Single replacements in a nanobody against an Enterococcaceae cytoplasmic protein

Let us begin with the starting design, a nanobody (VHH) for which the prediction found no settled way of sitting on its target, a cytoplasmic protein from Enterococcaceae.

The nanobody began with this sequence: EVQLVESGGGLVQPGGSLRLSCAASGFDFEYFYMSWVRQAPGKGLEWVATISSDDDIIDYVDSVQGRFTISRDNAKKSLYLQMNSLRAEDTAVYYCARRTTHLSSSPEFLDKRGQGTLVTVSS

The target sequence, possibly one domain of the protein, was this: MEKIYADAHKYSIYNKELLKNSGLCGCFYCGAIFNYERIQSWIDGEPDQTALCPSCGIDSVIPQGSQYTLSDEFLRKMNEVWFLN

Modelled complex:
Amino acid sequence: MEKIYADAHKYSIYNKELLKNSGLCGCFYCGAIFNYERIQSWIDGEPDQTALCPSCGIDSVIPQGSQYTLSDEFLRKMNEVWFLN
Amino acid sequence: EVQLVESGGGLVQPGGSLRLSCAASGFDFEYFYMSWVRQAPGKGLEWVATISSDDDIIDYVDSVQGRFTISRDNAKKSLYLQMNSLRAEDTAVYYCARRTTHLSSSPEFLDKRGQGTLVTVSS
Repeated sequence: MEKIYADAHKYSIYNKELLKNSGLCGCFYCGAIFNYERIQSWIDGEPDQTALCPSCGIDSVIPQGSQYTLSDEFLRKMNEVWFLN
Repeated sequence: EVQLVESGGGLVQPGGSLRLSCAASGFDFEYFYMSWVRQAPGKGLEWVATISSDDDIIDYVDSVQGRFTISRDNAKKSLYLQMNSLRAEDTAVYYCARRTTHLSSSPEFLDKRGQGTLVTVSS
């Protein structure tokens, strides 16, 4: 798989501070794009909490990264790579 | 085709050790978090351990912490579980599982698993 999709996937864990700083968030399971403030549920952990998508409930939430733009296309590619064979 | 093949199970006495192996093929193994899960007779699946793609995140269920060691070899596309100080309650079929999410333990997110290898801990 391409490095950018592998790197983006690493942001889907222990990501409360990353998501807060980003403001813009996306879910690569269901494709939703939303603001940080919509996130209502978290998995506790060290070193940080992990977001659950407010639309589908899956821990597949990523921030806007410097190396990619959160878009329907990017999230669709992420979904293909991580959830489809 | 995605395949996971577990091996290394057997009959062992309490206090003994076994090393389980899982051979992976048909996917980019080096990018996926991997888990061991187990199923004791008449019970549901229990998550045992998870290892990240580059070994920097490793987690265990409390009951095996300090006794079991999960590891991987990305060059050989292989996952391992070293089981020491085995107890009767460790008796189960052990499955190697590919994870699609980092932390979710739902069966829907352990999308591929092997046939299992039986570990029996008995006197």

Every verdict on binding came from a predicted interface score, and the structures too were computed rather than measured. Numbering runs sequentially along each chain and follows no antibody scheme. A script chose the replacements and made each on the best design so far, which I will call the template.

1. The first mutant was T101W, in the nanobody's CDR3. With the template's position uncertain, the threonine had no contacts we could trust. The mutant was a poorer predicted binder, and the template stayed as it was. The tryptophan version could not be placed reliably either, so there were no contacts to explain the decline.

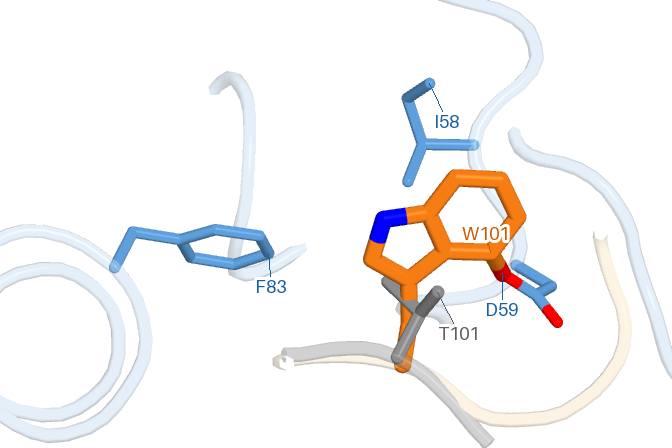
Binder replacement T101W, with the old side chain in gray, the new one in orange and target residues I58, D59 and F83 in blue. Dashes in these pictures mark polar contacts in a single prediction; the description keeps to bonds found in a majority of the models.

2. Two positions along came L103Y, at a leucine that likewise had no dependable partners. This mutant came out far ahead in the prediction and became the template. The nanobody now had a defined seat, with Y103 lying against target I13, I43, T50 and D59 and its backbone hydrogen-bonded to D59. A broad ring with a polar tip plausibly suited this mixed patch of hydrophobic and polar side chains, giving the loop an anchor.

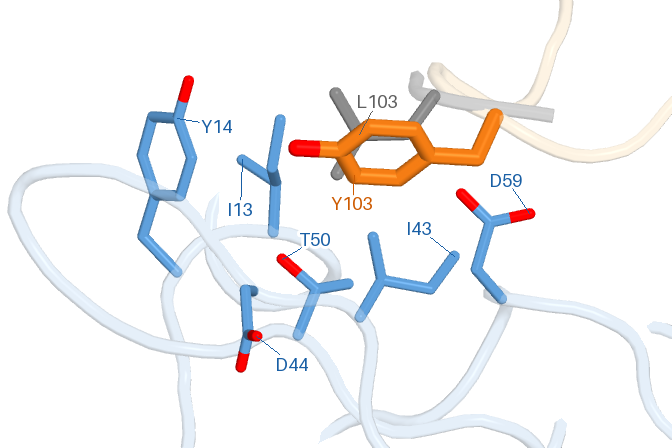
Binder replacement L103Y among target residues I13, Y14, I43, D44, T50 and D59.

3. Still in CDR3, we come to T100V. The threonine had touched target F28, W82 and F83, with one hydrogen bond to the backbone of W82 and another from its own backbone to target H9. Valine was superior by the score and was carried forward alongside Y103. It kept the H9 bond and the contacts with W82 and F83, though the W82 bond and the F28 contact were absent from this model. Valine has a methyl where threonine has a hydroxyl, so I would infer that these aromatic surroundings favored a nonpolar group.

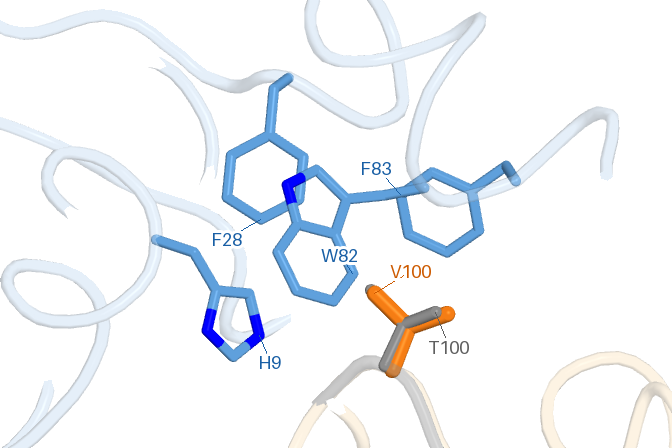
Binder replacement T100V with target residues H9, F28, W82 and F83.

4. Over in CDR1, Y31E replaced a tyrosine that rested against target M1, A6 and W82. The result was a far poorer predicted binder, and it was discarded. The nanobody no longer had a reliable position on the target. Exchanging a ring for a charged carboxylate probably removed hydrophobic contact that helped hold the whole arrangement in place.

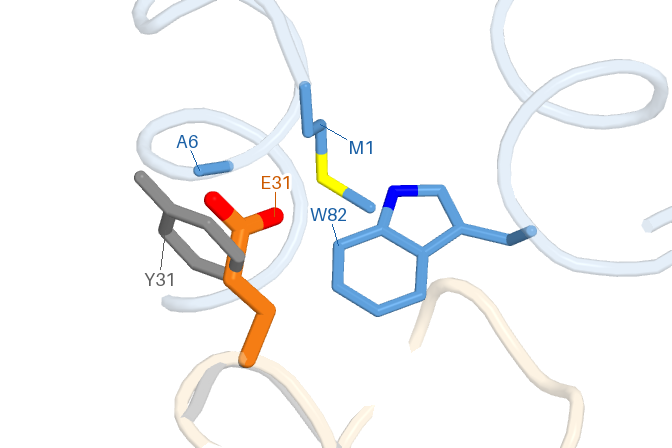
Binder replacement Y31E, laid onto the earlier design's pose, with target residues M1, A6 and W82.

5. In the same loop, D28N changed an aspartate that was hydrogen-bonded to the backbone of target M1. The prediction put this mutant behind the template, so aspartate stayed. Asparagine only grazed M1, and the bond was gone. The two side chains are nearly the same size, which suggests that the charged carboxylate was the better partner for the start of the target chain.

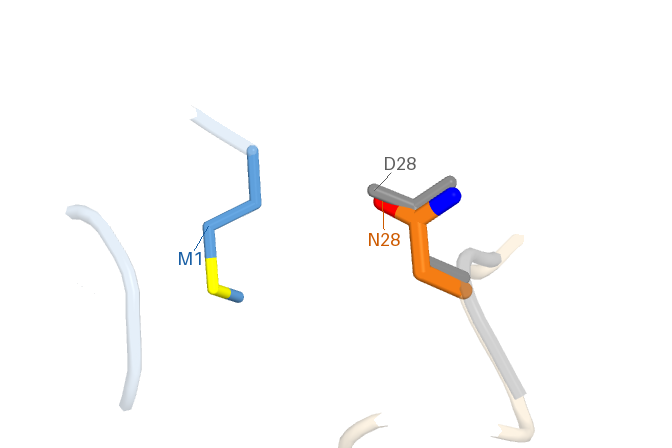
Binder replacement D28N beside target residue M1.

6. With Y31W we return to the tyrosine that met target M1, A6 and W82. Tryptophan proved inferior by the score and was not kept. It still reached M1 and W82 but lost A6. Taken together with the glutamate result, this suggested that an aromatic ring helped to seat CDR1, and that tyrosine matched the surface more closely than the bulkier indole.

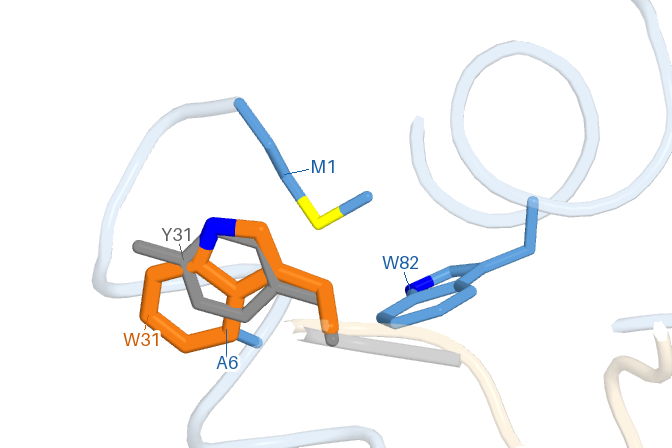
Binder replacement Y31W with target residues M1, A6 and W82.

7. Y103L put the original leucine back, now in the presence of V100. The tyrosine had spanned target I13, I43, T50 and D59, with a backbone hydrogen bond to D59. This mutant fell far behind in the prediction, and Y103 remained. Leucine held only the I43 contact and the backbone bond. In CDR2, binder D54 also lost its salt bridge to target K10, and binder I57 its contact with target I13. The smaller side chain apparently could not cover the patch that the ring had filled.

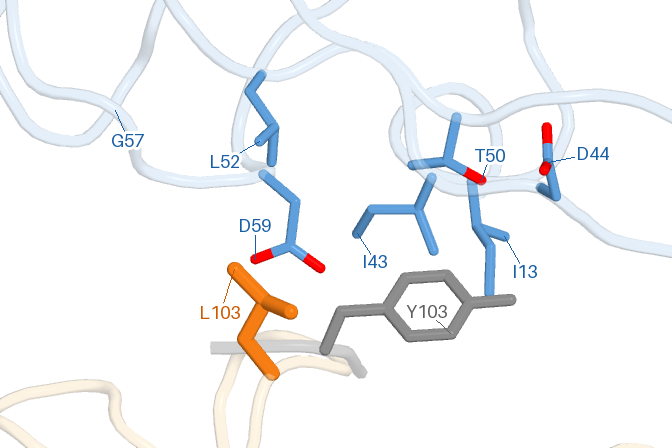
Binder replacement Y103L among target residues I13, I43, D44, T50, L52, G57 and D59.

8. Y103E exchanged that same tyrosine, with its contacts to target I13, I43, T50 and D59, for an acid. It gave a poorer predicted binder, leaving the template unchanged. Like leucine, glutamate retained just I43 and the backbone bond to D59, and this time the neighboring binder residue H102 lost its own backbone bond to D59. Both mutants pointed to the ring's reach as the likely advantage. The contacts at this position did not explain why glutamate cost less than leucine.

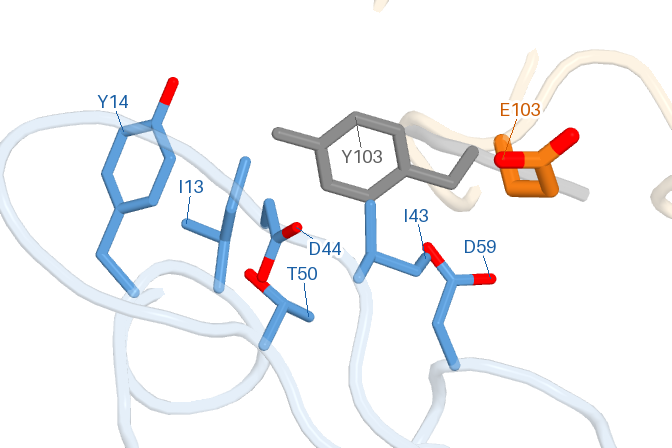
Binder replacement Y103E among target residues I13, Y14, I43, D44, T50 and D59.

9. Now consider Y33F, which removed the hydroxyl from a CDR1 tyrosine lying against target H9. By the score the mutant was inferior, and tyrosine was retained. Phenylalanine still lay against H9, so the contacts offered no explanation. The hydroxyl may have suited a partly exposed, polar setting, but that is conjecture.

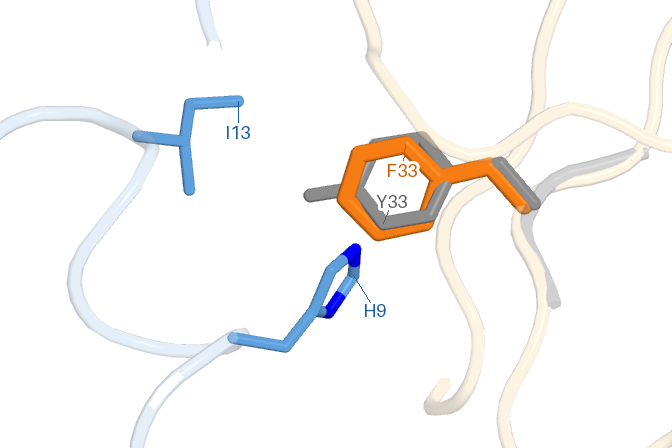
Binder replacement Y33F with target residues H9 and I13.

10. Next door, F32I replaced a phenylalanine in contact with target M1 and W82. This one came out far behind in the prediction and was dropped. With isoleucine, the nanobody could no longer be placed with any certainty. Binder F32 had shared both partners with Y31, and a shorter, branched side chain probably could not supply its half of that aromatic surface.

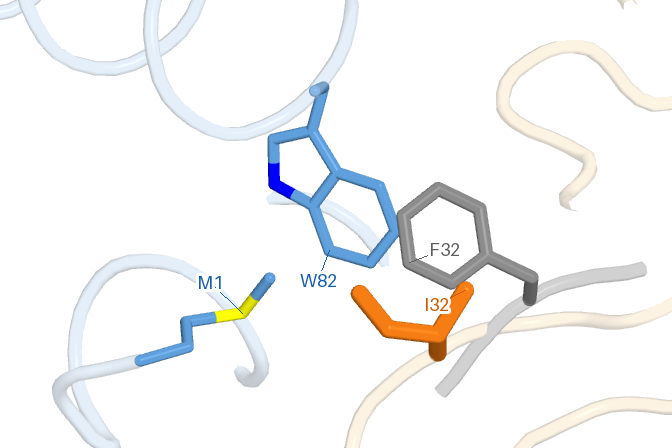
Binder replacement F32I with target residues M1 and W82.

11. At the base of CDR3, R98Y changed an arginine that was hydrogen-bonded to the backbone of N85, the last residue of the target sequence. The mutant was far inferior by the score, so arginine stayed. Tyrosine bonded instead to the backbone of target F83 and leaned on target L84, which also picked up binder V2, F27 and F32. Meanwhile binder Y33, D54 and I57 lost their respective contacts with target H9, K10 and I13. It looked as though the interface had shifted toward L84, gaining less than it gave up.

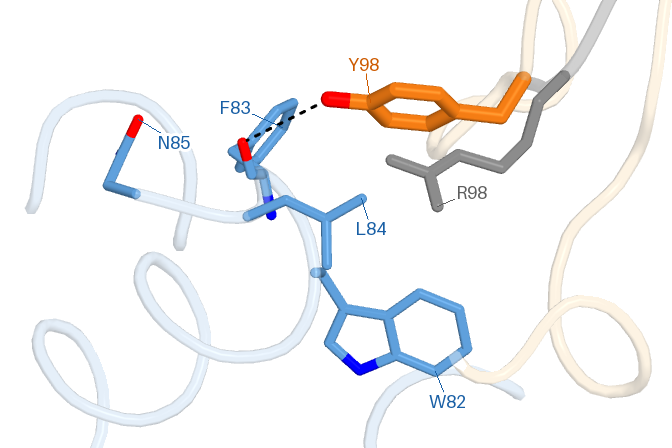
Binder replacement R98Y with target residues W82, F83, L84 and N85.

12. In CDR2, D54E lengthened the acid that formed a salt bridge with target K10. The prediction was about level with the template, which kept its aspartate. Glutamate made the same salt bridge, presumably because the flexible lysine could accommodate an extra methylene in its partner.

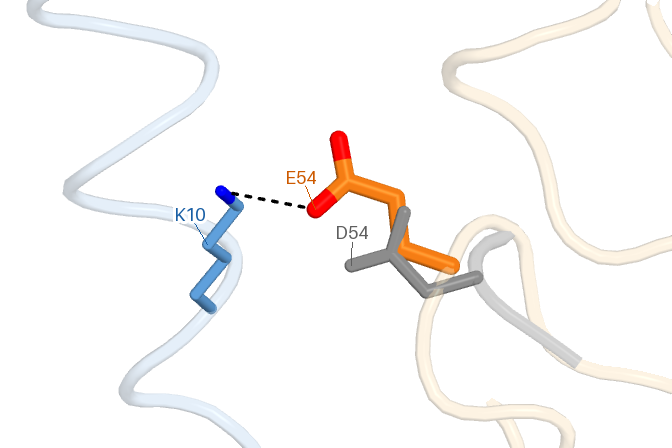
Binder replacement D54E beside target residue K10.

13. R98A put a methyl side chain in place of the arginine that bonded to the backbone of target N85. Alanine made a far poorer predicted binder and was set aside. It merely brushed target L84, while binder V2 and F27 gained contact with that leucine, and binder Y33, D54 and I57 lost the same partners as with R98Y. A large ring and a small methyl had thus produced much the same rearrangement. The likely common cause was the missing arginine, whose long, positively charged side chain may have held the target's tail in position.

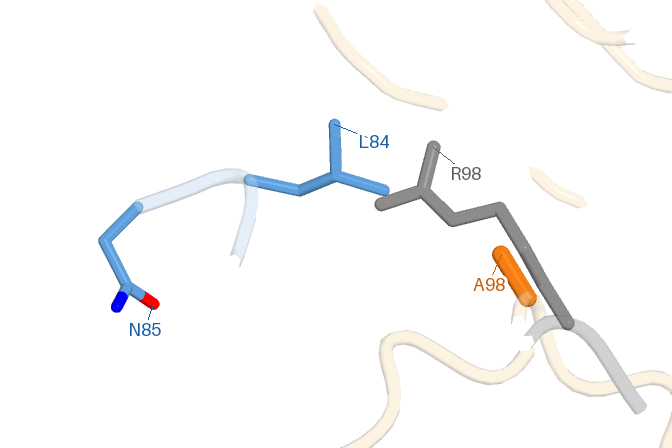
Binder replacement R98A with target residues L84 and N85.

14. Further along CDR3, H102Y replaced a histidine that touched target I13 and made a backbone hydrogen bond to target D59. The mutant was a better predicted binder and became the template. Tyrosine kept both interactions, and its larger ring may have covered I13 more effectively, although the contacts alone did not explain the gain. Notice that binder D54 lost its salt bridge to target K10, and binder I57 its contact with I13. Those interactions therefore seemed dispensable, and their loss was probably not the whole story in the earlier mutants.

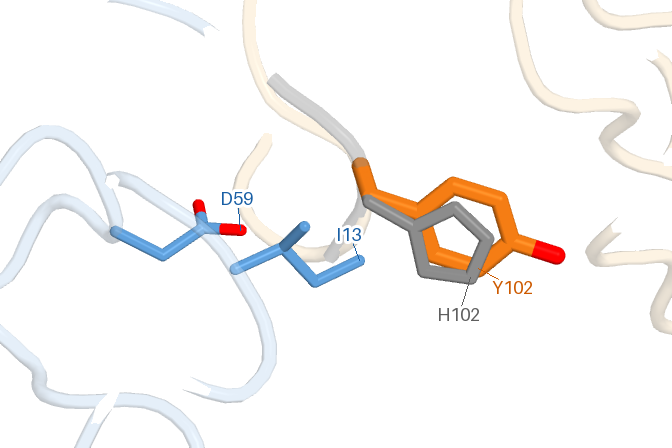
Binder replacement H102Y with target residues I13 and D59.

15. On that template, E108R reversed the charge of a CDR3 glutamate that rested against target F83. By the score there was little to choose between them, and glutamate remained. Arginine made no lasting contact with the target, suggesting that neither the charge here nor this particular contact with F83 contributed much.

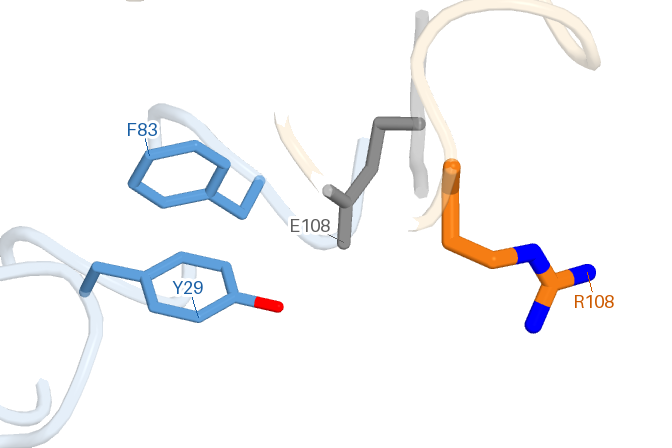
Binder replacement E108R with target residues Y29 and F83.

16. S106T added a methyl to a CDR3 serine that only skimmed target Y29 and F83. The mutant came out roughly even in the prediction and was not adopted. Threonine settled against target Y29 and I58, but the closer contact brought no evident benefit, perhaps because it lay at the margin of the interface.

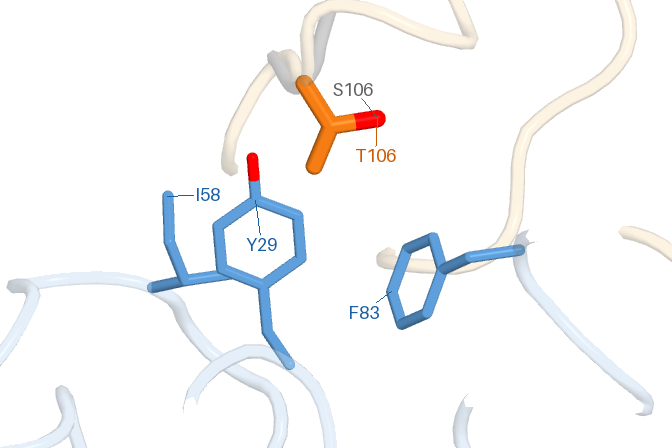
Binder replacement S106T with target residues Y29, I58 and F83.

The best design overall was therefore T100V/H102Y/L103Y, a far better predicted binder than the starting nanobody, with a confidently modelled interface.

Its sequence was this: EVQLVESGGGLVQPGGSLRLSCAASGFDFEYFYMSWVRQAPGKGLEWVATISSDDDIIDYVDSVQGRFTISRDNAKKSLYLQMNSLRAEDTAVYYCARRVTYYSSSPEFLDKRGQGTLVTVSS

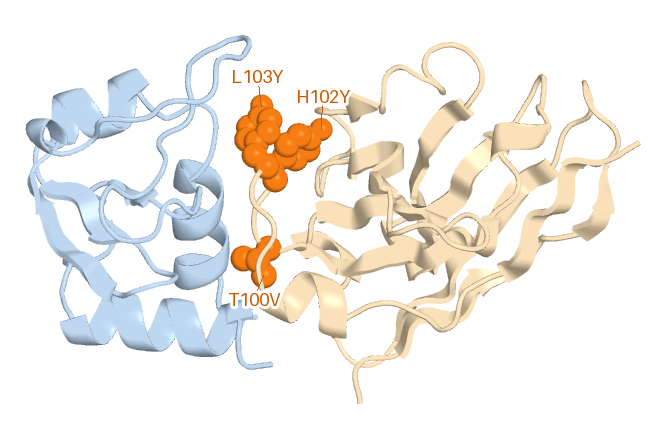
The whole final complex, with the target in pale blue, the binder in pale orange and the side chains of T100V/H102Y/L103Y as orange spheres.

So what does this target want from a binder? The predictions favored a CDR3 anchored by tyrosine at 103, spread across target I13, I43, T50 and D59. They preferred tyrosine to histidine at 102, against target I13, and valine to threonine at 100, which in the final model touched target F28 as well as W82 and F83. Target D59 was the polar hub, hydrogen-bonded to the backbone of binder residues 102 to 104, with binder T101 alongside.

The predictions also favored keeping arginine at 98 for the backbone of target N85, and leaving CDR1 as it began. That meant aspartate at 28 for the backbone of target M1, tyrosine at 31 and phenylalanine at 32 over target M1 and W82, and tyrosine at 33 against target H9. Binder positions 54, 106 and 108 each tolerated the one replacement tried.

The things to avoid, by these predictions, were trading the rings at 31, 32 or 103 for the acidic or aliphatic side chains tried there, and giving up R98. Even the conservative D28N, Y31W and Y33F came out behind, as did the bulky T101W on the starting design. Additional contacts were no guarantee of a gain, and the predictions appeared to favor a close match of shape and chemistry at a few anchoring positions.